Mutations in a minibinder against a CRP-like cAMP-binding protein

Target, a CRP-like cAMP-binding protein from Bacteroidota: MTIPPSKNNTKKYQSASEILKAKVEEHILTSGLTPIELKRNDFLIKKGQIAWDMHIVKSGALKIFVSTRKDDIILRLGYNGSWMTSFPSFLTGEPSKFNIQAIKRTSLLPISRMDFFDFINSSEETKNLWLNMLEEFAVQQLDREIDVLTRSPYERYKRLLERSPHIFQEIPNKYLASYLRMSPETLSRLKKR

Starting binder: MSEEEERRREEALELKAQARQIAVFLLAVYERKAARPGTDPEARRRARRIASKLRALIARLDAATENLEEFLDGFLEELYAISKS

A model of the two together, with the target as the first chain:
């Protein structure tokens, strides 16, 4: 599961997630770690694998999905600035129930589960940022659940635009329509309003 | 007609339960934040304000018996707005 970048990301007011991300990026870079590259359609994680790493997306885009007999059901989308992993698997060590796949060429900064939590636990500041980030993630997940229950396509579209304005530039319409549970034609009409 | 109306009523009641569960979980998140010793004072005040609004909204949902489908559309909009306030 992934958390999209904060909407209205002004430099004056940063969420705990954004602050922690900057610190983790600095840590990764000072450790000499380099980005990993995925070609379009490469899997970051396949269902059944354990997510041993957390990632920060530097460029590109990914879908987090489950497959059914008829379609892939998109649960989350990730793009520049997203945290990216199968969170349940990463946190518990259990096999992932989700696939994570690049929808275009994608570059990610990796950090192992061990390094990540060693960094988090290294100071009270980072521990507090992590706790606040988890609260932010819980609220963001609940925002998504509200959208799932919302009948109006326009309301689902409007809320996504408010939360993640850059997603419409980063993710092809086909995947956004699937995520919003509407046809691509409906999404195109809503974007022209 | 009666059978179709009953089906829609049952679906609305299921939606009510689901929406309530989301509101209760949000309430728990903000109540915990407000109670946590390390929460900065401004964040604590905001969390208390949001929790108060959620309690009132849940009470209104629990009292809702008529026009449930229309009520739930408004409830979900209000729930989202509260979570962003």
């Amino acid at each position: 599961m992934t958390i999209p970048p904060s909407k209205n990301n002004t430099k004056k007011y940063q969420s705990a997630s954004e602050i922690l991300k900057a610190k983790v990026e600095e840590h990764i870079l000072t450790s000499g770690l380099t980005p990993i590259e995925l070609k379009r359609n490469d899997f970051l994680i396949k269902k059944g694998q354990i997510a041993w790493d957390m990632h920060i997306v530097k460029s590109g885009a990914l879908k987090i999905f489950v497959s059914t007999r008829k379609d892939d059901i998109i649960l989350r989308l990730g793009y520049n600035g997203s945290w990216m992993t199968s969170f349940p698997s990463f946190l518990t060590g259990e096999p992932s129930k989700f696939n994570i796949q690049a929808i275009k060429r994608t570059s990610l900064l990796p950090i192992s589960r061990m390094d990540f939590f060693d960094f988090i636990n290294s100071s009270e500041e980072t521990k507090n940022l992590w706790l606040n980030m988890l609260e932010e993630f819980a609220v963001q997940q609940l925002d998504r659940e509200i959208d799932v229950l919302t009948r109006s396509p326009y309301e689902r579209y409007k809320r996504l635009l408010e939360r993640s304005p850059h997603i419409f530039q980063e993710i092809p319409n086909k995947y956004l329509a699937s995520y919003l549970r509407m046809s691509p034609e409906t999404l195109s009409r809503l974007k022209k309003r | 007609m009666s059978e179709e109306e009953e089906r829609r009523r049952e679906e609305a009641l299921e939606l009510k339960a689901q929406a309530r569960q989301i509101a209760v979980f949000l309430l728990a998140v903000y109540e915990r934040k407000a109670a946590r010793p390390g929460t900065d004072p401004e964040a604590r005040r905001r969390a208390r304000r949001i929790a108060s609004k959620l309690r009132a909204l849940i009470a209104r949902l629990d009292a809702a018996t008529e026009n449930l489908e229309e009520f739930l559309d408004g409830f979900l909009e209000e729930l989202y707005a509260i979570s962003k306030s």

The binder's first and third helices lie against a mostly helical site. The target's Val139, Leu142, Ile146 and Leu149 form a hydrophobic strip, bordered by acidic Glu135, Asp143, Glu145 and Glu155 and basic Arg151, Arg159 and Arg163. All structures and binding outcomes here are computed predictions, not measurements. Each design adds one mutation to the working design, the best so far.

Binder Leu26, in the first helix, rests against target Val139 and Leu142. Does mutating leucine 26 to methionine reduce affinity?

Prediction: No, it raises it, and Met26 joins the working design. Methionine keeps only the Leu142 contact. Its flexible chain may fit more comfortably, but the contacts do not explain the gain.

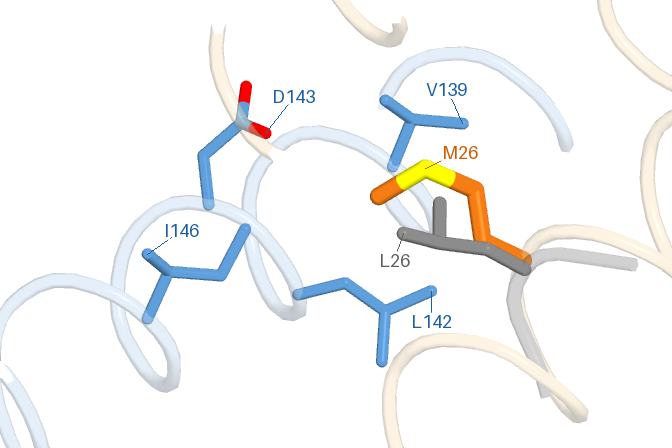
Leucine 26 to methionine, with the old side chain gray, the new one orange, and target Val139, Leu142, Asp143 and Ile146 blue. Dashes in these pictures mark polar contacts in a single prediction; the text goes by what most predictions agree on, which may be fewer bonds.

Binder Ser83, in the third helix, hydrogen-bonds to target Asp143. In what direction, if any, would serine 83 to glutamate move binding?

Prediction: Downward, so Ser83 stays. Glutamate reaches target Val139 but replaces the hydrogen bond with a negative charge beside Asp143, which probably repels it.

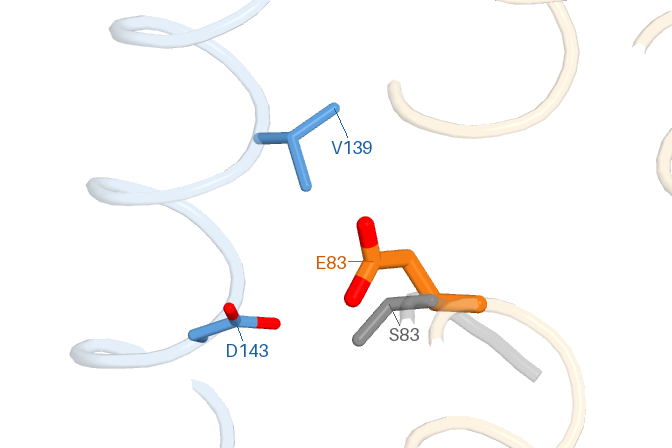
Serine 83 to glutamate, with target Val139 and Asp143.

Binder Gln18, in the first helix, touches target Leu149. How does glutamine 18 to leucine rate for binding?

Prediction: Very harmful, most likely, and Gln18 is kept. The model cannot place this binder reliably. Leucine would seem to suit a hydrophobic neighbor, so the original contact offers no explanation.

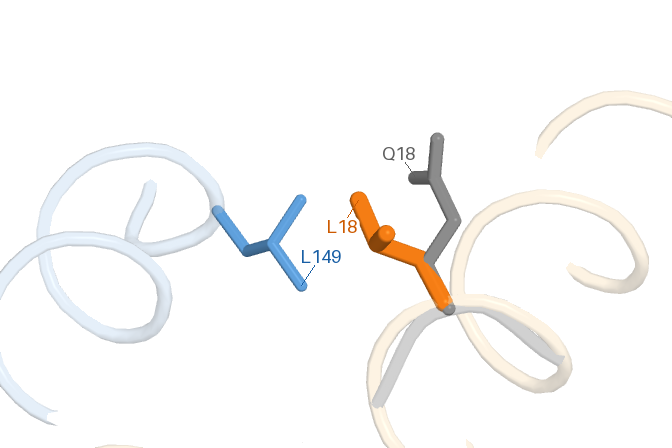
Glutamine 18 to leucine, laid onto the earlier pose beside target Leu149.

Binder Leu15, a turn earlier, also leans on target Leu149. Does leucine 15 to tyrosine undermine the working design?

Prediction: No, it keeps pace, though it is not adopted. Tyrosine only grazes target Leu149 and Arg151, and binder Glu77 loses its packing against target Glu155. Close packing at position 15 appears dispensable.

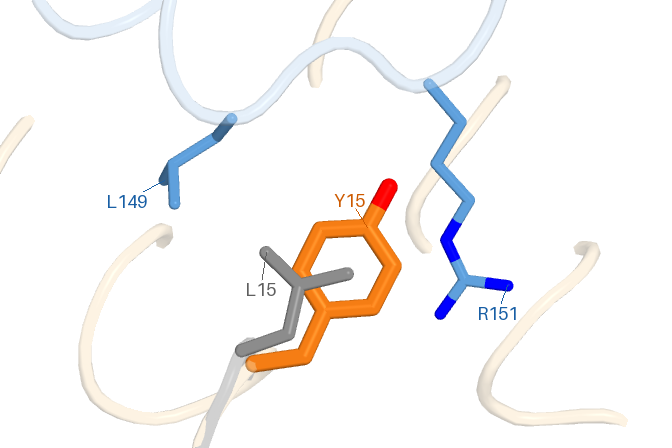
Leucine 15 to tyrosine, with target Leu149 and Arg151.

Binder Tyr80, in the third helix, lies against target Asp143, Ile146 and Arg159 and hydrogen-bonds to Arg163. Does tyrosine 80 to aspartate reduce affinity?

Prediction: Yes, sharply, so Tyr80 remains. No dependable binding arrangement emerges. Aspartate is probably too short to replace the ring's packing, and it would bring negative charge near Asp143.

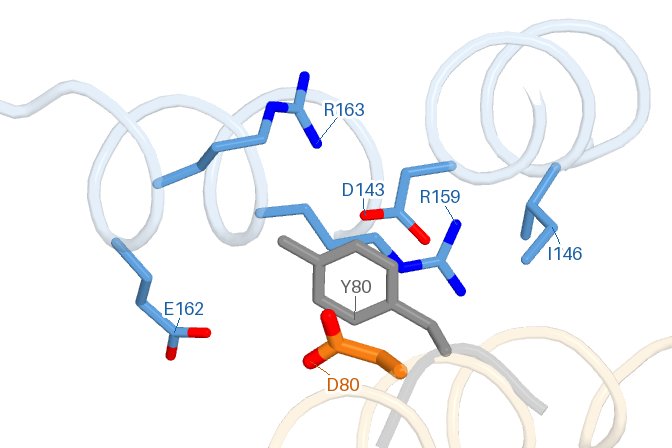
Tyrosine 80 to aspartate, laid onto the earlier pose beside target Asp143, Ile146, Arg159 and Arg163.

Binder Leu76, in the same helix, sits on target Ile146 and Leu149. Which way, if at all, would leucine 76 to lysine move binding?

Prediction: Steeply downward, and Leu76 is retained. The binder's placement becomes uncertain, plausibly because burying a charge against the hydrophobic strip is costly.

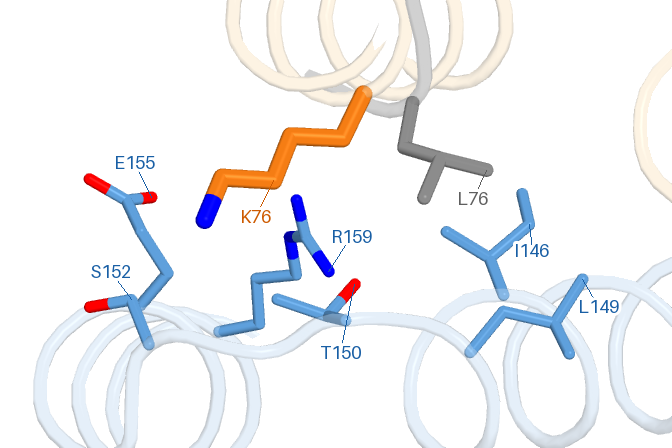
Leucine 76 to lysine, laid onto the earlier pose beside target Ile146, Leu149, Glu155 and Arg159.

Binder Ile22, in the first helix, contacts target Leu142, Glu145, Ile146 and Leu149. How does isoleucine 22 to valine rate for binding?

Prediction: Beneficial, most likely, and Val22 is carried forward. Valine keeps Leu142 and Glu145 but gives up Ile146 and Leu149, while binder Glu77 stops packing against target Glu155. A smaller hydrophobic side chain may let the helix settle better, although the contacts alone do not show why.

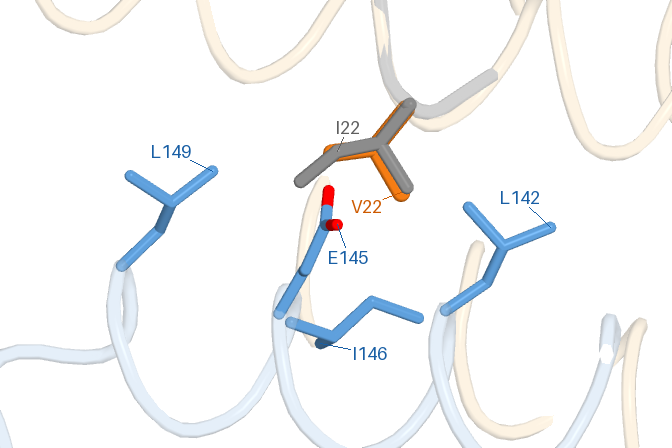
Isoleucine 22 to valine, with target Leu142, Glu145, Ile146 and Leu149.

Binder Tyr30, further along that helix, covers target Val139. Does tyrosine 30 to glutamate undermine what the working design does well?

Prediction: Yes, severely, so Tyr30 stays. Glutamate makes no lasting target contact, and binder Lys33 loses its hydrogen bond to target Asn132 and its salt bridge to Glu135. The ring may help hold this whole end of the helix in place.

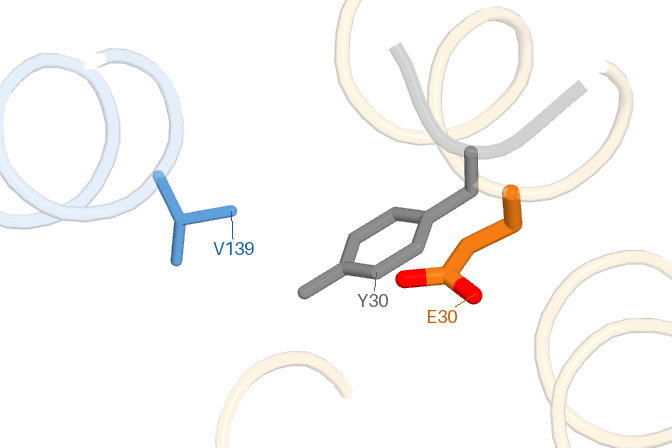
Tyrosine 30 to glutamate, with target Val139.

Binder Arg36, in the loop after the first helix, touches target Leu131, hydrogen-bonds to Asn132 and forms a salt bridge with Glu135. Does arginine 36 to tyrosine reduce affinity?

Prediction: Yes, greatly, and Arg36 is kept. The binder docks differently, with tyrosine against target Lys127 and Leu131. Arginine's lost polar contacts probably helped set the original orientation.

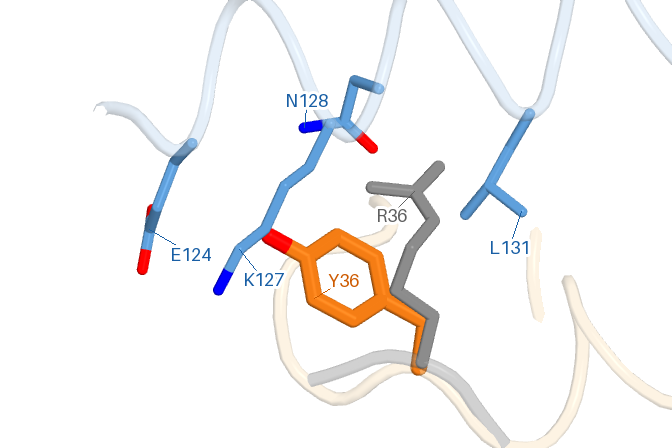
Arginine 36 to tyrosine, with the old binder laid onto the new pose beside target Glu124, Lys127, Asn128 and Leu131.

Binder Lys84, at the end of the third helix, forms a salt bridge with target Asp143. In what direction, if any, would lysine 84 to glutamate move binding?

Prediction: Far downward, so Lys84 remains. Glutamate finds no stable partner on the target. Reversing the charge likely turns attraction to Asp143 into repulsion.

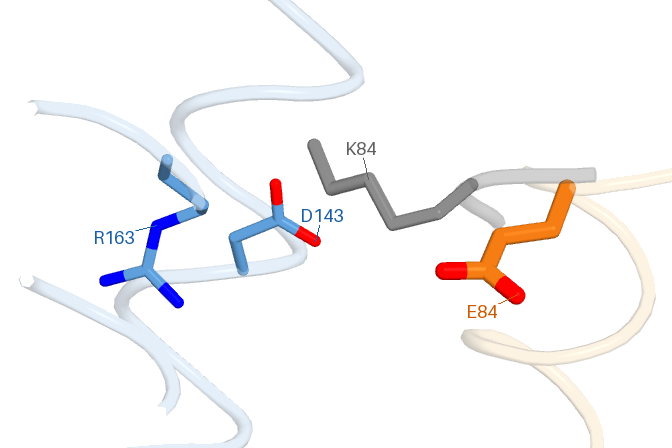
Lysine 84 to glutamate, with target Asp143 and Arg163.

Binder Phe25, in the first helix, rests on target Leu142. How does phenylalanine 25 to lysine rate for binding?

Prediction: Highly beneficial, most likely, and Lys25 enters the working design. Lysine still touches Leu142 and adds a salt bridge with target Glu145. It probably suits the strip's edge because its hydrocarbon stem can pack while its charged tip reaches the acid.

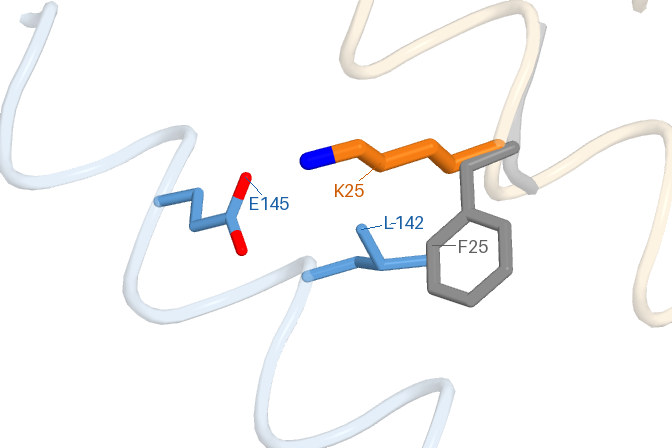
Phenylalanine 25 to lysine, with target Leu142 and Glu145.

Binder Glu77, in the third helix, sits near the like charge of target Glu155. Does glutamate 77 to arginine undermine the working design?

Prediction: No, it keeps pace, and Glu77 stays. Arginine lies against Glu155 and forms a salt bridge with it, without evident benefit. The cost of shedding water and ordering a long side chain may offset the attraction.

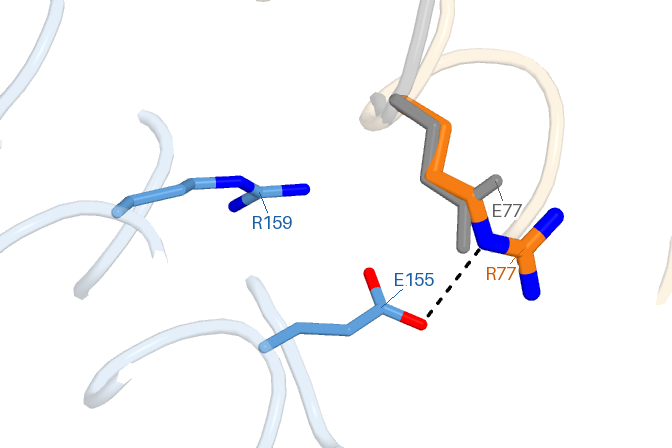
Glutamate 77 to arginine, with target Glu155 and Arg159.

Binder Leu15 still contacts target Leu149. Does leucine 15 to methionine reduce affinity?

Prediction: No, it leaves it about as is, and Leu15 is retained. Methionine merely brushes Leu149. As with tyrosine, looser contact seems to cost little, suggesting a peripheral position.

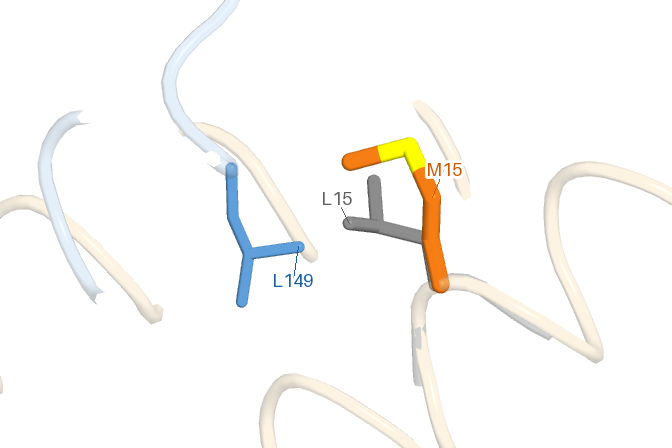
Leucine 15 to methionine, with target Leu149.

Binder Glu77 remains close to target Glu155. Which way, if at all, would glutamate 77 to aspartate move binding?

Prediction: Neither way; it roughly stays put, and the working design is unchanged. Aspartate is still near Glu155 but gains a salt bridge with target Arg159. Charge pairing here again seems to add little.

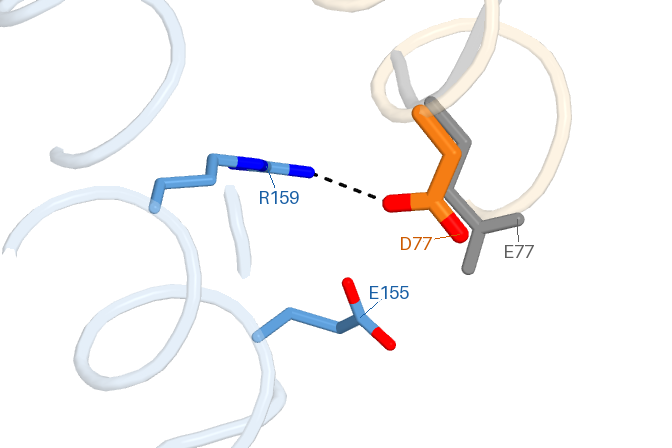
Glutamate 77 to aspartate, with target Glu155 and Arg159.

The same binder residue, beside target Glu155, can also be made uncharged. How does glutamate 77 to serine rate for binding?

Prediction: Neutral, most likely, so Glu77 is kept. Serine makes only faint contact with target Arg159. Since acidic, basic and neutral residues fare alike, this position probably contributes little.

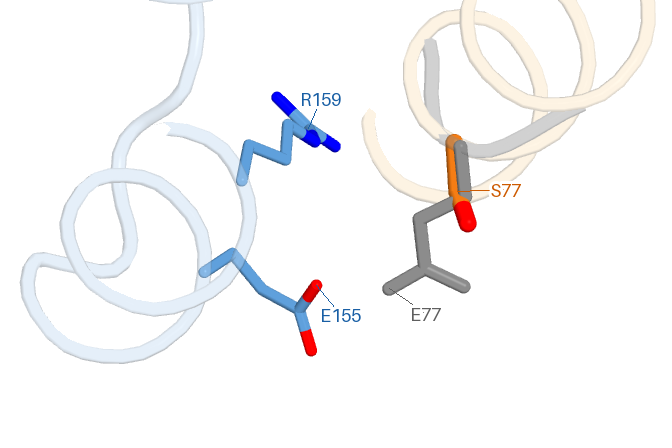
Glutamate 77 to serine, with target Glu155 and Arg159.

The best design combines leucine 26 to methionine, isoleucine 22 to valine and phenylalanine 25 to lysine. It is predicted to bind far better than the start, with a confidently modelled interface.

Final binder: MSEEEERRREEALELKAQARQVAVKMLAVYERKAARPGTDPEARRRARRIASKLRALIARLDAATENLEEFLDGFLEELYAISKS

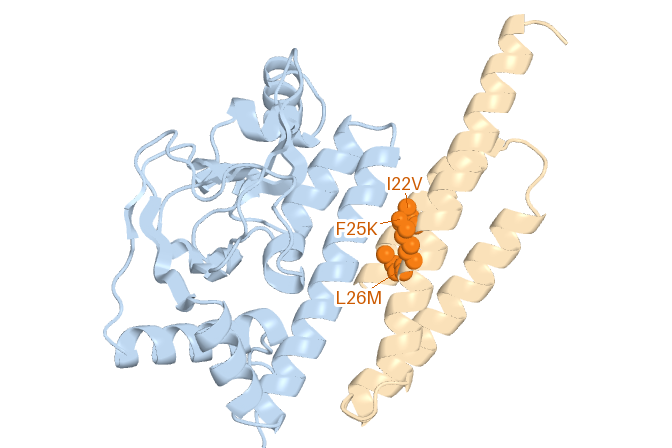
The final complex, with the target pale blue, the binder pale orange and the mutated side chains as orange spheres.

Against this target, the predictions favor covering the hydrophobic strip with binder Val22, Met26, Tyr30, Leu76 and Tyr80, where fit seems to matter more than added contact. They favor positive side chains facing the acidic border: binder Lys25 at target Glu145, Lys33 and Arg36 at Glu135, and Lys84 at Asp143. Binder Gln18 and Ser83 are preferred to the replacements tried, while positions 15 and 77 tolerate change. The predictions argue against acids at binder positions 30, 80, 83 and 84, lysine at 76, leucine at 18 and tyrosine at 36.